Q: The target is the cyanobacterial nitrogen regulatory protein P-II: MKKITAIIRSHKLEEVKTTLINSGVIGLTVSDMRQFGRFKKQEILYRGAEYTIDFVNRIKLEIIVDEHQVSSLLDALVNSASTGEIGDGKIFISPINEIVRIRTGETNIEAI

The starting antibody Fv, with heavy (HC) and light (LC) chains each numbered sequentially: VH: EVQLVESGGGLIQPGGSLRLSCAASGLDFLYSELSWVRQAPGKGLEWVSVIILKSLTYYADSVKGRFTISRDNSKNTLYLQMNSLRAEDTAVYYCARRDDTKLSWGQGTLVTVSS VL: DIQMTQSPSSLSASVGDRVTITCQASQDIDYYLNWYQQKPGKAPKLLIYDADTLETGVPSRFSGSGSGTDFTFTISSLQPEDIATYYCQQAKTVRLTFGQGTRLEIK

Predicted starting complex, target first:
Amino acid sequence: MKKITAIIRSHKLEEVKTTLINSGVIGLTVSDMRQFGRFKKQEILYRGAEYTIDFVNRIKLEIIVDEHQVSSLLDALVNSASTGEIGDGKIFISPINEIVRIRTGETNIEAI
Amino acid sequence: EVQLVESGGGLIQPGGSLRLSCAASGLDFLYSELSWVRQAPGKGLEWVSVIILKSLTYYADSVKGRFTISRDNSKNTLYLQMNSLRAEDTAVYYCARRDDTKLSWGQGTLVTVSS
Amino acid sequence: DIQMTQSPSSLSASVGDRVTITCQASQDIDYYLNWYQQKPGKAPKLLIYDADTLETGVPSRFSGSGSGTDFTFTISSLQPEDIATYYCQQAKTVRLTFGQGTRLEIK
């Protein structure tokens, strides 16, 4: 089992969501977030100049998938989320050791 | 150390086809952003195409519809299929790998399109 | 596409001179600009990336500065081995674009 976490441009949410649903993903978690870092073009100006720290809005998507789906879902995510500019986002792939359904205590595939 | 070795260049007539190869080593090939950049004799550098992962591709307008970038991850090899070749496609073709903002370059292969 | 305008097209200078080449982007590219040196028959060699960061093994006489749309490349004391064509290149987008090049010669 793997978790795919994608941080994408906010305006790409509907396109990415549609792509994931059409790929057979039946559950996804969506979070609004703000991000500061390399994706921000603002530099720090000091000594009489305005200092601006601009966080940009991003969307975080999380899905749990079978390991065999990872390659095709990565390709689909990158195709749907990309604009071709720096700041398009990042995708993280994490192992999941165990999933537990809160209501029943069922684990792994049964808990999904 | 990244190594990129281009091959498959040669002399071809206008309207012909040619496939370039780029053998790559010293990199994580699957997750590398891989590009072709060309340079006509005595001219500047011109980006041609890029492939990201399996199927996200972009093309320069001058080659779109005629050239196809692809990769074979089992062979760590990047390809450029060039169809309907024109005299203006004459150039040294470089394979390039992008790591963040930096490019690593091969040594190039010459394509000459001439009657 | 982001157009890169490089100036001058050619330049002649003496050993020991300070050499300056400029590059202007058609839109804001933050600091995502690279500088390359290319000698005849060779692939371009990266000198500076992200506007001002020296690539490993590149002599300290080479430097870069700028952000946004206006960028400068400098050789503080020209050496005979610096005869080459120099290119700027934006790296903000996947559709890379290059300046037209500056041919540098020794008087």
């Amino acid at each position: 089992m793997k978790k795919i976490t994608a941080i994408i441009r906010s305006h790409k949410l509907e396109e990415v969501k549609t792509t994931l649903i059409n790929s057979g993903v039946i559950g996804l978690t969506v979070s609004d977030m703000r991000q500061f870092g390399r994706f921000k073009k603002q530099e720090i100006l000091y000594r009489g100049a305005e200092y601006t720290i601009d966080f940009v809005n991003r969307i975080k998507l999380e899905i749990i998938v079978d390991e065999h789906q990872v390659s095709s879902l990565l390709d689909a995510l990158v195709n749907s989320a990309s604009t071709g500019e720096i700041g398009d986002g990042k995708i993280f792939i994490s192992p999941i050791n165990e999933i537990v359904r809160i209501r029943t205590g069922e684990t792994n595939i049964e808990a999904i | 150390e990244v190594q990129l070795v281009e091959s498959g260049g040669g002399l071809i007539q206008p309207g012909g086809s040619l496939r370039l190869s780029c053998a790559a080593s010293g990199l994580d090939f699957l997750y590398s952003e891989l590009s072709w950049v060309r340079q006509a004799p005595g001219k500047g550098l011109e980006w041609v195409s890029v492939i990201i992962l399996k199927s996200l591709t972009y093309y320069a307008d001058s080659v779109k519809g005629r050239f196809t970038i692809s990769r074979d991850n089992s062979k760590n090899t990047l390809y450029l299929q060039m169809n309907s070749l024109r005299a203006e496609d004459t150039a040294v073709y470089y394979c390039a790998r992008r790591d963040d903002t930096k490019l690593s370059w091969g040594q190039g292969t010459l394509v000459t399109v001439s009657s | 596409d982001i157009q890169m305008t490089q100036s001058p097209s050619s330049l002649s200078a003496s050993v020991g001179d300070r050499v300056t080449i400029t590059c202007q982007a058609s839109q804001d590219i933050d600091y995502y600009l690279n500088w390359y040196q290319q000698k005849p028959g060779k692939a371009p060699k990266l000198l500076i990336y992200d506007a001002d960061t020296l690539e490993t093994g590149v002599p300290s006489r080479f430097s870069g500065s700028g952000s946004g749309t206006d960028f400068t490349f400098t050789i503080s004391s020209l050496q005979p081995e610096d005869i080459a064509t120099y290119y700027c290149q934006q790296a903000k987008t996947v559709r890379l674009t290059f300046g037209q090049g500056t041919r540098l010669e020794i008087k």

A: All structures here are computed, and every verdict on binding comes from prediction rather than measurement.

Q: The first variant combines HC L53G, HC T101N and LC V94I. HC Leu53 rests against target Leu74 and Val78, HC Thr101 grazes Arg38 and Ile86, and LC Val94 makes a backbone hydrogen bond with Gly84. What happens?

A: Binding is predicted to weaken sharply, and no reliable pose emerges. Glycine removes a hydrophobic contact, a plausible but unisolated cause.

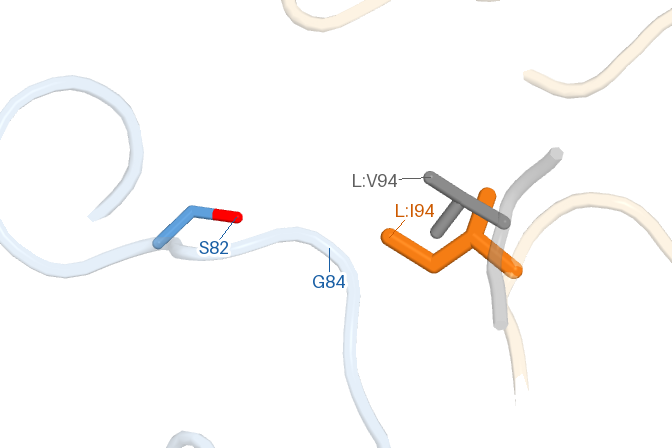
LC V94I near target Ser82 and Gly84, with the old side chain gray, the new one orange and target residues blue. The close-ups each come from a single predicted structure, whose polar contacts are dashed; the text counts only contacts that most of the models share.

Q: What about HC S55Y, LC Y32E and LC T93Y? HC Ser55 hydrogen-bonds to target Asp75 and Asn79, LC Tyr32 lies against Arg38 and Ile86, and LC Thr93 touches Glu85.

A: The variant scores far below the start, with no trustworthy pose. Tyrosine may crowd HC 55, while glutamate forfeits LC 32's ring packing.

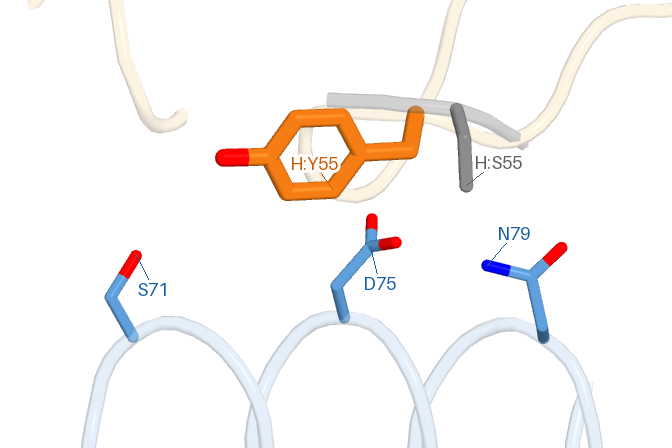
HC S55Y overlaid on the earlier pose, near target Ser71, Asp75 and Asn79.

Q: And HC S32A, S55T and D100E? Ser32 has no steady contact, Ser55 bonds to the target helix, and Asp100 forms a salt bridge with target Arg38.

A: The modelled interaction is essentially unchanged, so the start stays. HC Thr55 keeps serine's hydrogen bonds and adds packing on target Asp75. Arg38 loses its bridges to HC 100 and LC Asp50, so gains and losses may cancel.

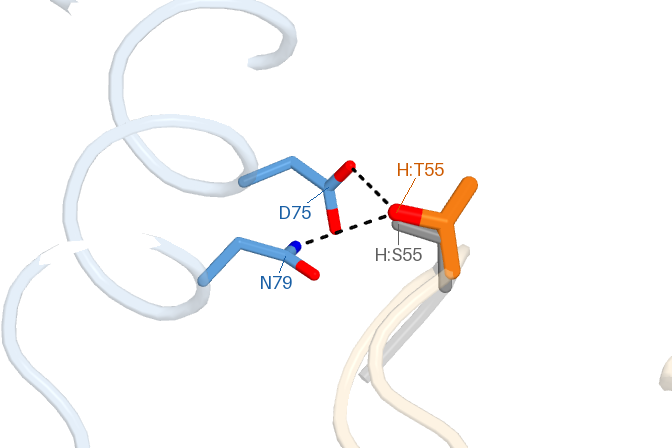
HC S55T beside target Asp75 and Asn79.

Q: Next come HC L56H and T101L. Leu56 sits against target Val78 and Asn79, while Thr101 only brushes Arg38 and Ile86.

A: This is expected to be a much weaker binder, and its placement is uncertain. Polar histidine may suit Val78 poorly, though either edit could be responsible.

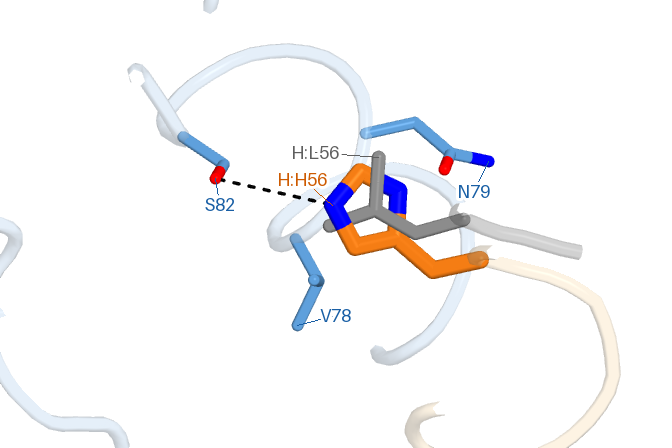
HC L56H near target Val78, Asn79 and Ser82.

Q: How do HC K54Q, HC S55E and LC Y32S fare? HC Lys54's backbone and Ser55 both bond to target Asp75, and LC Tyr32 contacts Arg38 and Ile86.

A: They underperform badly in silico, leaving no dependable pose. Glutamate beside Asp75 probably brings repulsion, and the LC ring is again gone.

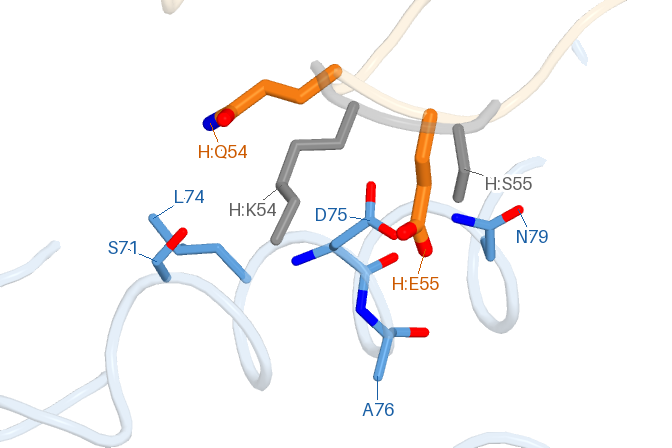
HC S55E and K54Q overlaid on the earlier pose, near target Ser71, Leu74, Asp75 and Asn79.

Q: Consider HC Y31N, I52T and Y58N. Tyr31 skims target Leu74, Ile52 skims Val78, and Tyr58 hydrogen-bonds to Ser82.

A: The modelled interaction gets much weaker, with no credible pose. All three replacements are smaller and more polar, perhaps stripping away useful nonpolar surface.

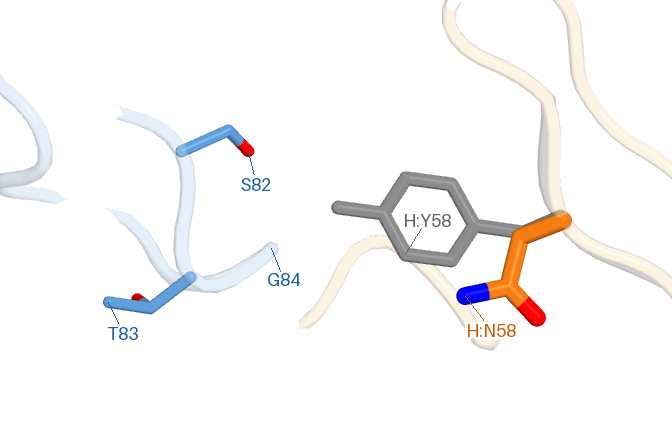
HC Y58N overlaid on the earlier pose, near target Ser82, Thr83 and Gly84.

Q: What of HC Y58W with LC D30S? HC Tyr58 has its bond to target Ser82, and LC Asp30 has no stable partner.

A: The pair is predicted to strengthen binding and becomes the running best. HC Trp58 packs against target Gly84, and LC Ser30 hydrogen-bonds to Glu43. LC Asp28 gains a salt bridge with Arg47, Thr53 a bond to Lys40 and Ser65 contact with Tyr46, although Asp50 loses its Arg38 bridge. A broad ring may suit the exposed glycine backbone, and removing an acid near Glu43 may let the LC settle closer. Neither effect is isolated.

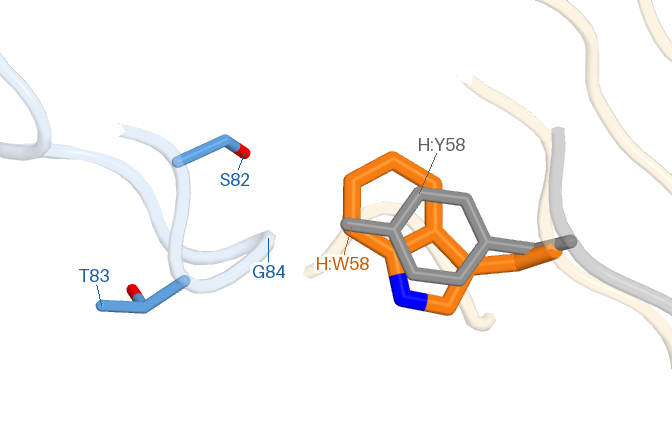
HC Y58W beside target Ser82, Thr83 and Gly84.

Q: From there, what do HC S55G and LC S30G do? HC Ser55 bonds to target Asp75 and Asn79, and LC Ser30 to Glu43.

A: The variant scores well below the running best and cannot be placed confidently. Losing both hydroxyls and loosening both loops could explain it.

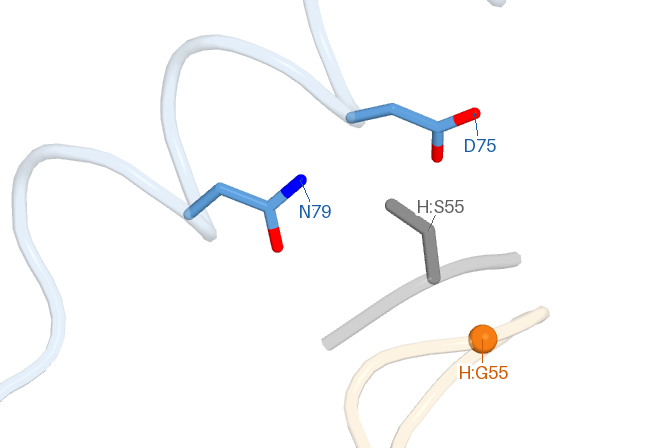
HC S55G near target Asp75 and Asn79.

Q: And LC Y31F with T53S? Tyr31 leans on target Phe39 and Lys40, and Thr53 hydrogen-bonds to Lys40.

A: Predicted binding holds level, and neither edit is kept. Both contacts persist, and LC Asp52 gains a bond to target Tyr46. The ring at 31 and hydroxyl at 53 apparently suffice here.

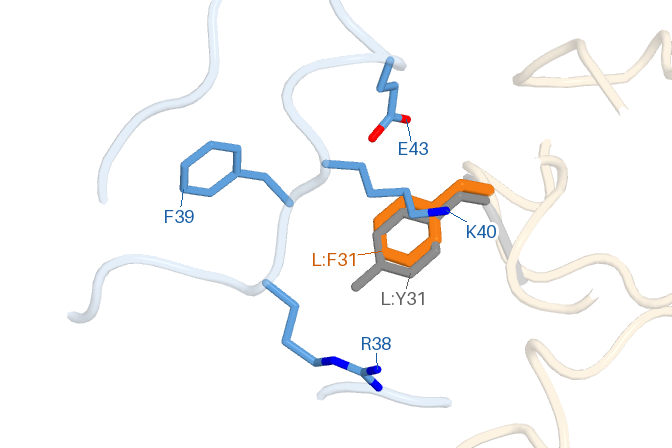
LC Y31F among target Arg38, Phe39, Lys40 and Glu43.

Q: What about HC D100S with LC S30N? HC Asp100 pairs with target Arg38, and LC Ser30 with Glu43.

A: A far weaker binder is expected. HC Ser100 has no steady contact, and LC Asn30 merely grazes target Lys40. LC Asp28's bridge to Arg47 also goes, as does packing by Tyr32 on Arg38 and Ser65 on Tyr46. Since D100E lost the Arg38 bridge without a net penalty, the wider LC disruption may matter more.

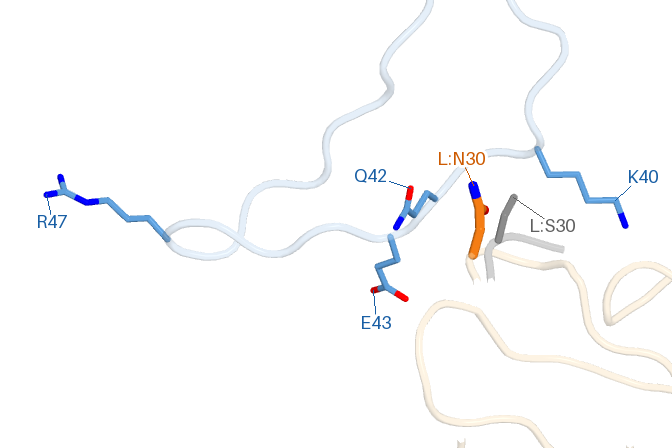
LC S30N near target Lys40, Gln42, Glu43 and Arg47.

Q: Take HC L53F, HC S55T and LC T53D. HC Leu53 touches target Leu74 and Val78, HC Ser55 bonds to Asp75 and Asn79, and LC Thr53 to Lys40.

A: This variant outperforms the running best in silico and replaces it. HC Phe53 lies on target Leu74 and Asp75, and HC Thr55 adds packing while keeping its bonds. LC Asp53 forms a salt bridge with Lys40, and LC Asp52 bonds to Tyr46, though HC Lys54 loses its backbone bond to Asp75. The new charge pair is a plausible contributor, but the three edits share the credit.

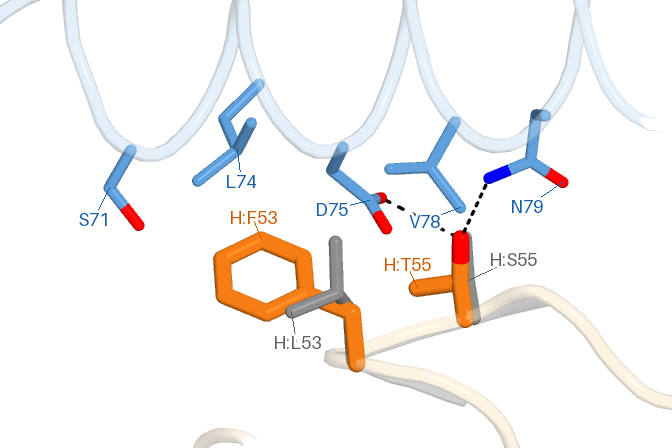
HC S55T and L53F beside target Ser71, Leu74, Asp75, Val78 and Asn79.

Q: What follows from HC F53L with K54N? Phe53 covers target Leu74 and Asp75, while Lys54 now bonds to Ser71 and rests on Asp75.

A: The modelled interaction hardly changes, so the running best stands. HC Leu53 touches target Leu74, Asp75 and Val78. HC Asn54 hydrogen-bonds to Asp75 as Thr55 loses its hold there, which looks like an even trade.

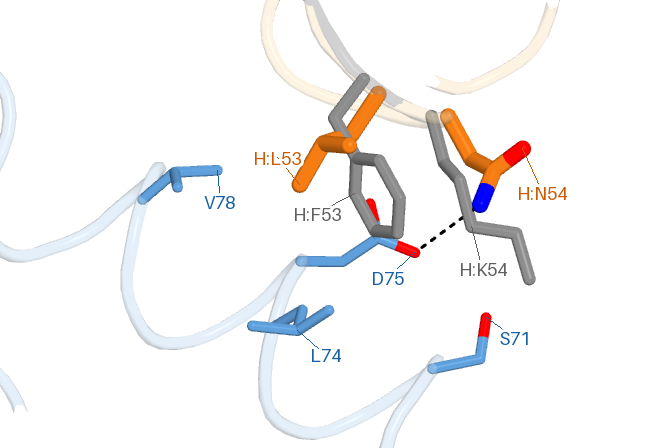
HC F53L and K54N beside target Ser71, Leu74, Asp75 and Val78.

Q: And HC K54N with E33Q? Lys54 contacts target Ser71 and Asp75, while Glu33 has no steady partner.

A: Binding is predicted to weaken. HC Asn54 again takes target Asp75 from Thr55, this time without a backbone bond, and Phe53 reaches Val78. HC Gln33 makes no steady contact, so any role it has is unexplained.

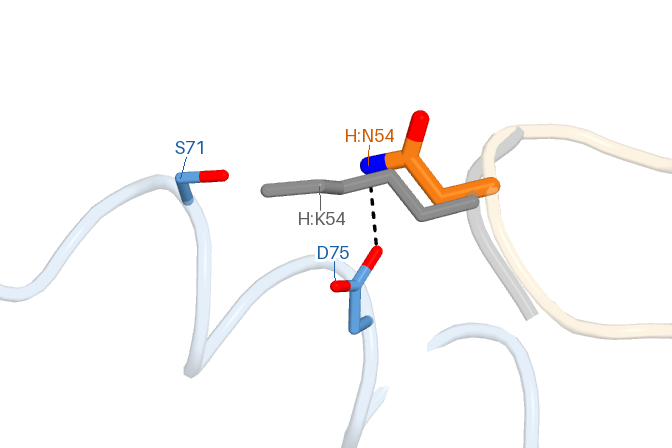
HC K54N near target Ser71 and Asp75.

Q: Suppose HC K54N joins L56K, replacing the lysine on target Ser71 and Asp75 and the leucine on Val78 and Asn79?

A: That scores below the running best. HC Asn54 bonds to target Asp75, and Thr55 again lets go. HC Lys56 touches Asn79 and Ser82 but leaves Val78, which Ile52 and Phe53 now contact. A charged side chain probably suits that nonpolar spot less well.

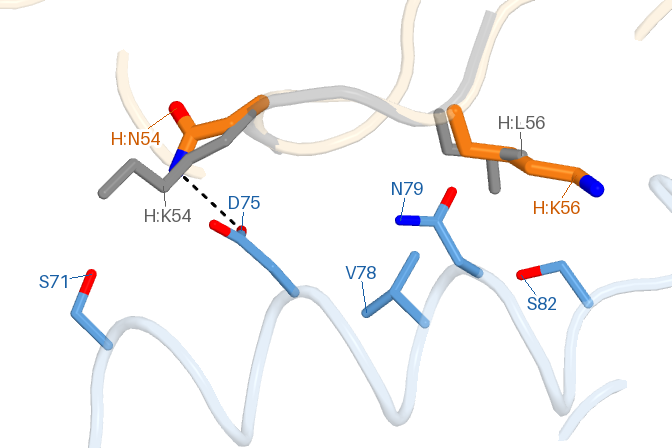
HC L56K and K54N near target Ser71, Asp75, Val78, Asn79 and Ser82.

Q: What if those same two HC edits come with LC A51S, where alanine has no steady contact?

A: This too underperforms the running best in silico. LC Ser51 only brushes target Tyr46, and LC Tyr31 gains contact with Glu43. HC Lys56 touches just Asn79, and Thr55 still lacks Asp75, so the LC additions seem too small to compensate.

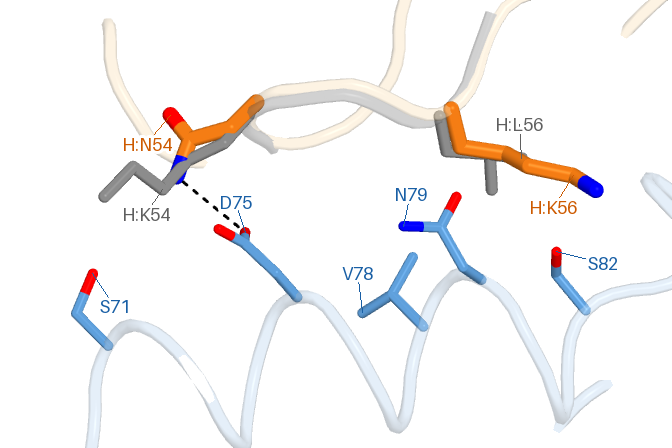
HC L56K and K54N, from the variant with LC A51S, near target Ser71, Asp75, Val78, Asn79 and Ser82.

Q: Which design comes out best?

A: The one carrying HC L53F, S55T and Y58W with LC D30S and T53D. It is expected to be a much stronger binder than the start, with moderate confidence in the modelled interface.

Its sequence: VH: EVQLVESGGGLIQPGGSLRLSCAASGLDFLYSELSWVRQAPGKGLEWVSVIIFKTLTWYADSVKGRFTISRDNSKNTLYLQMNSLRAEDTAVYYCARRDDTKLSWGQGTLVTVSS VL: DIQMTQSPSSLSASVGDRVTITCQASQDISYYLNWYQQKPGKAPKLLIYDADDLETGVPSRFSGSGSGTDFTFTISSLQPEDIATYYCQQAKTVRLTFGQGTRLEIK

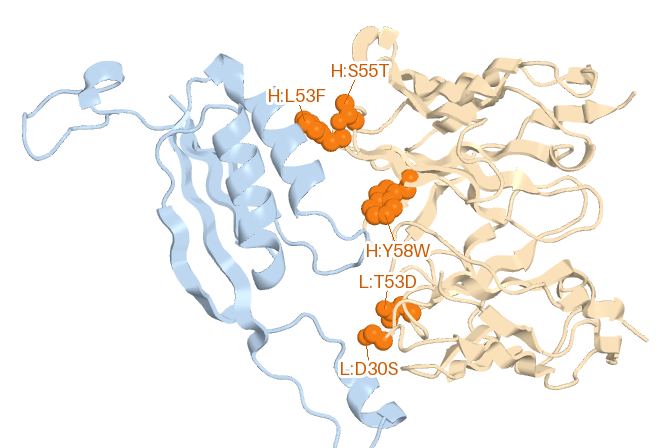
The final complex, target pale blue and binder pale orange, with side chains that differ from the start as orange spheres.

Q: What does this target want from a binder?

A: Along the target helix bearing Leu74, Asp75, Val78 and Asn79, the predictions favor leucine or phenylalanine at HC 53, a small hydroxyl residue at HC 55 and leucine at HC 56. Lysine is the safer choice at HC 54, since asparagine consistently pulls Asp75 away from Thr55. The following target loop suits a large ring at HC 58 and backbone hydrogen bonds from LC Lys92 and Val94.

Around target Arg38 to Arg47, they favor rings at LC 31 and 32, serine at LC 30 facing Glu43, and acids opposite the basic residues: HC Asp100 for Arg38, LC Asp52 and Asp53 for Lys40, and LC Asp28 for Arg47.

They disfavor glycine at these contacts, bulk or negative charge at HC 55, polar replacements at HC 56 and loss of the rings at HC 58 or LC 32. Because the edits come in groups, each preference is an inference.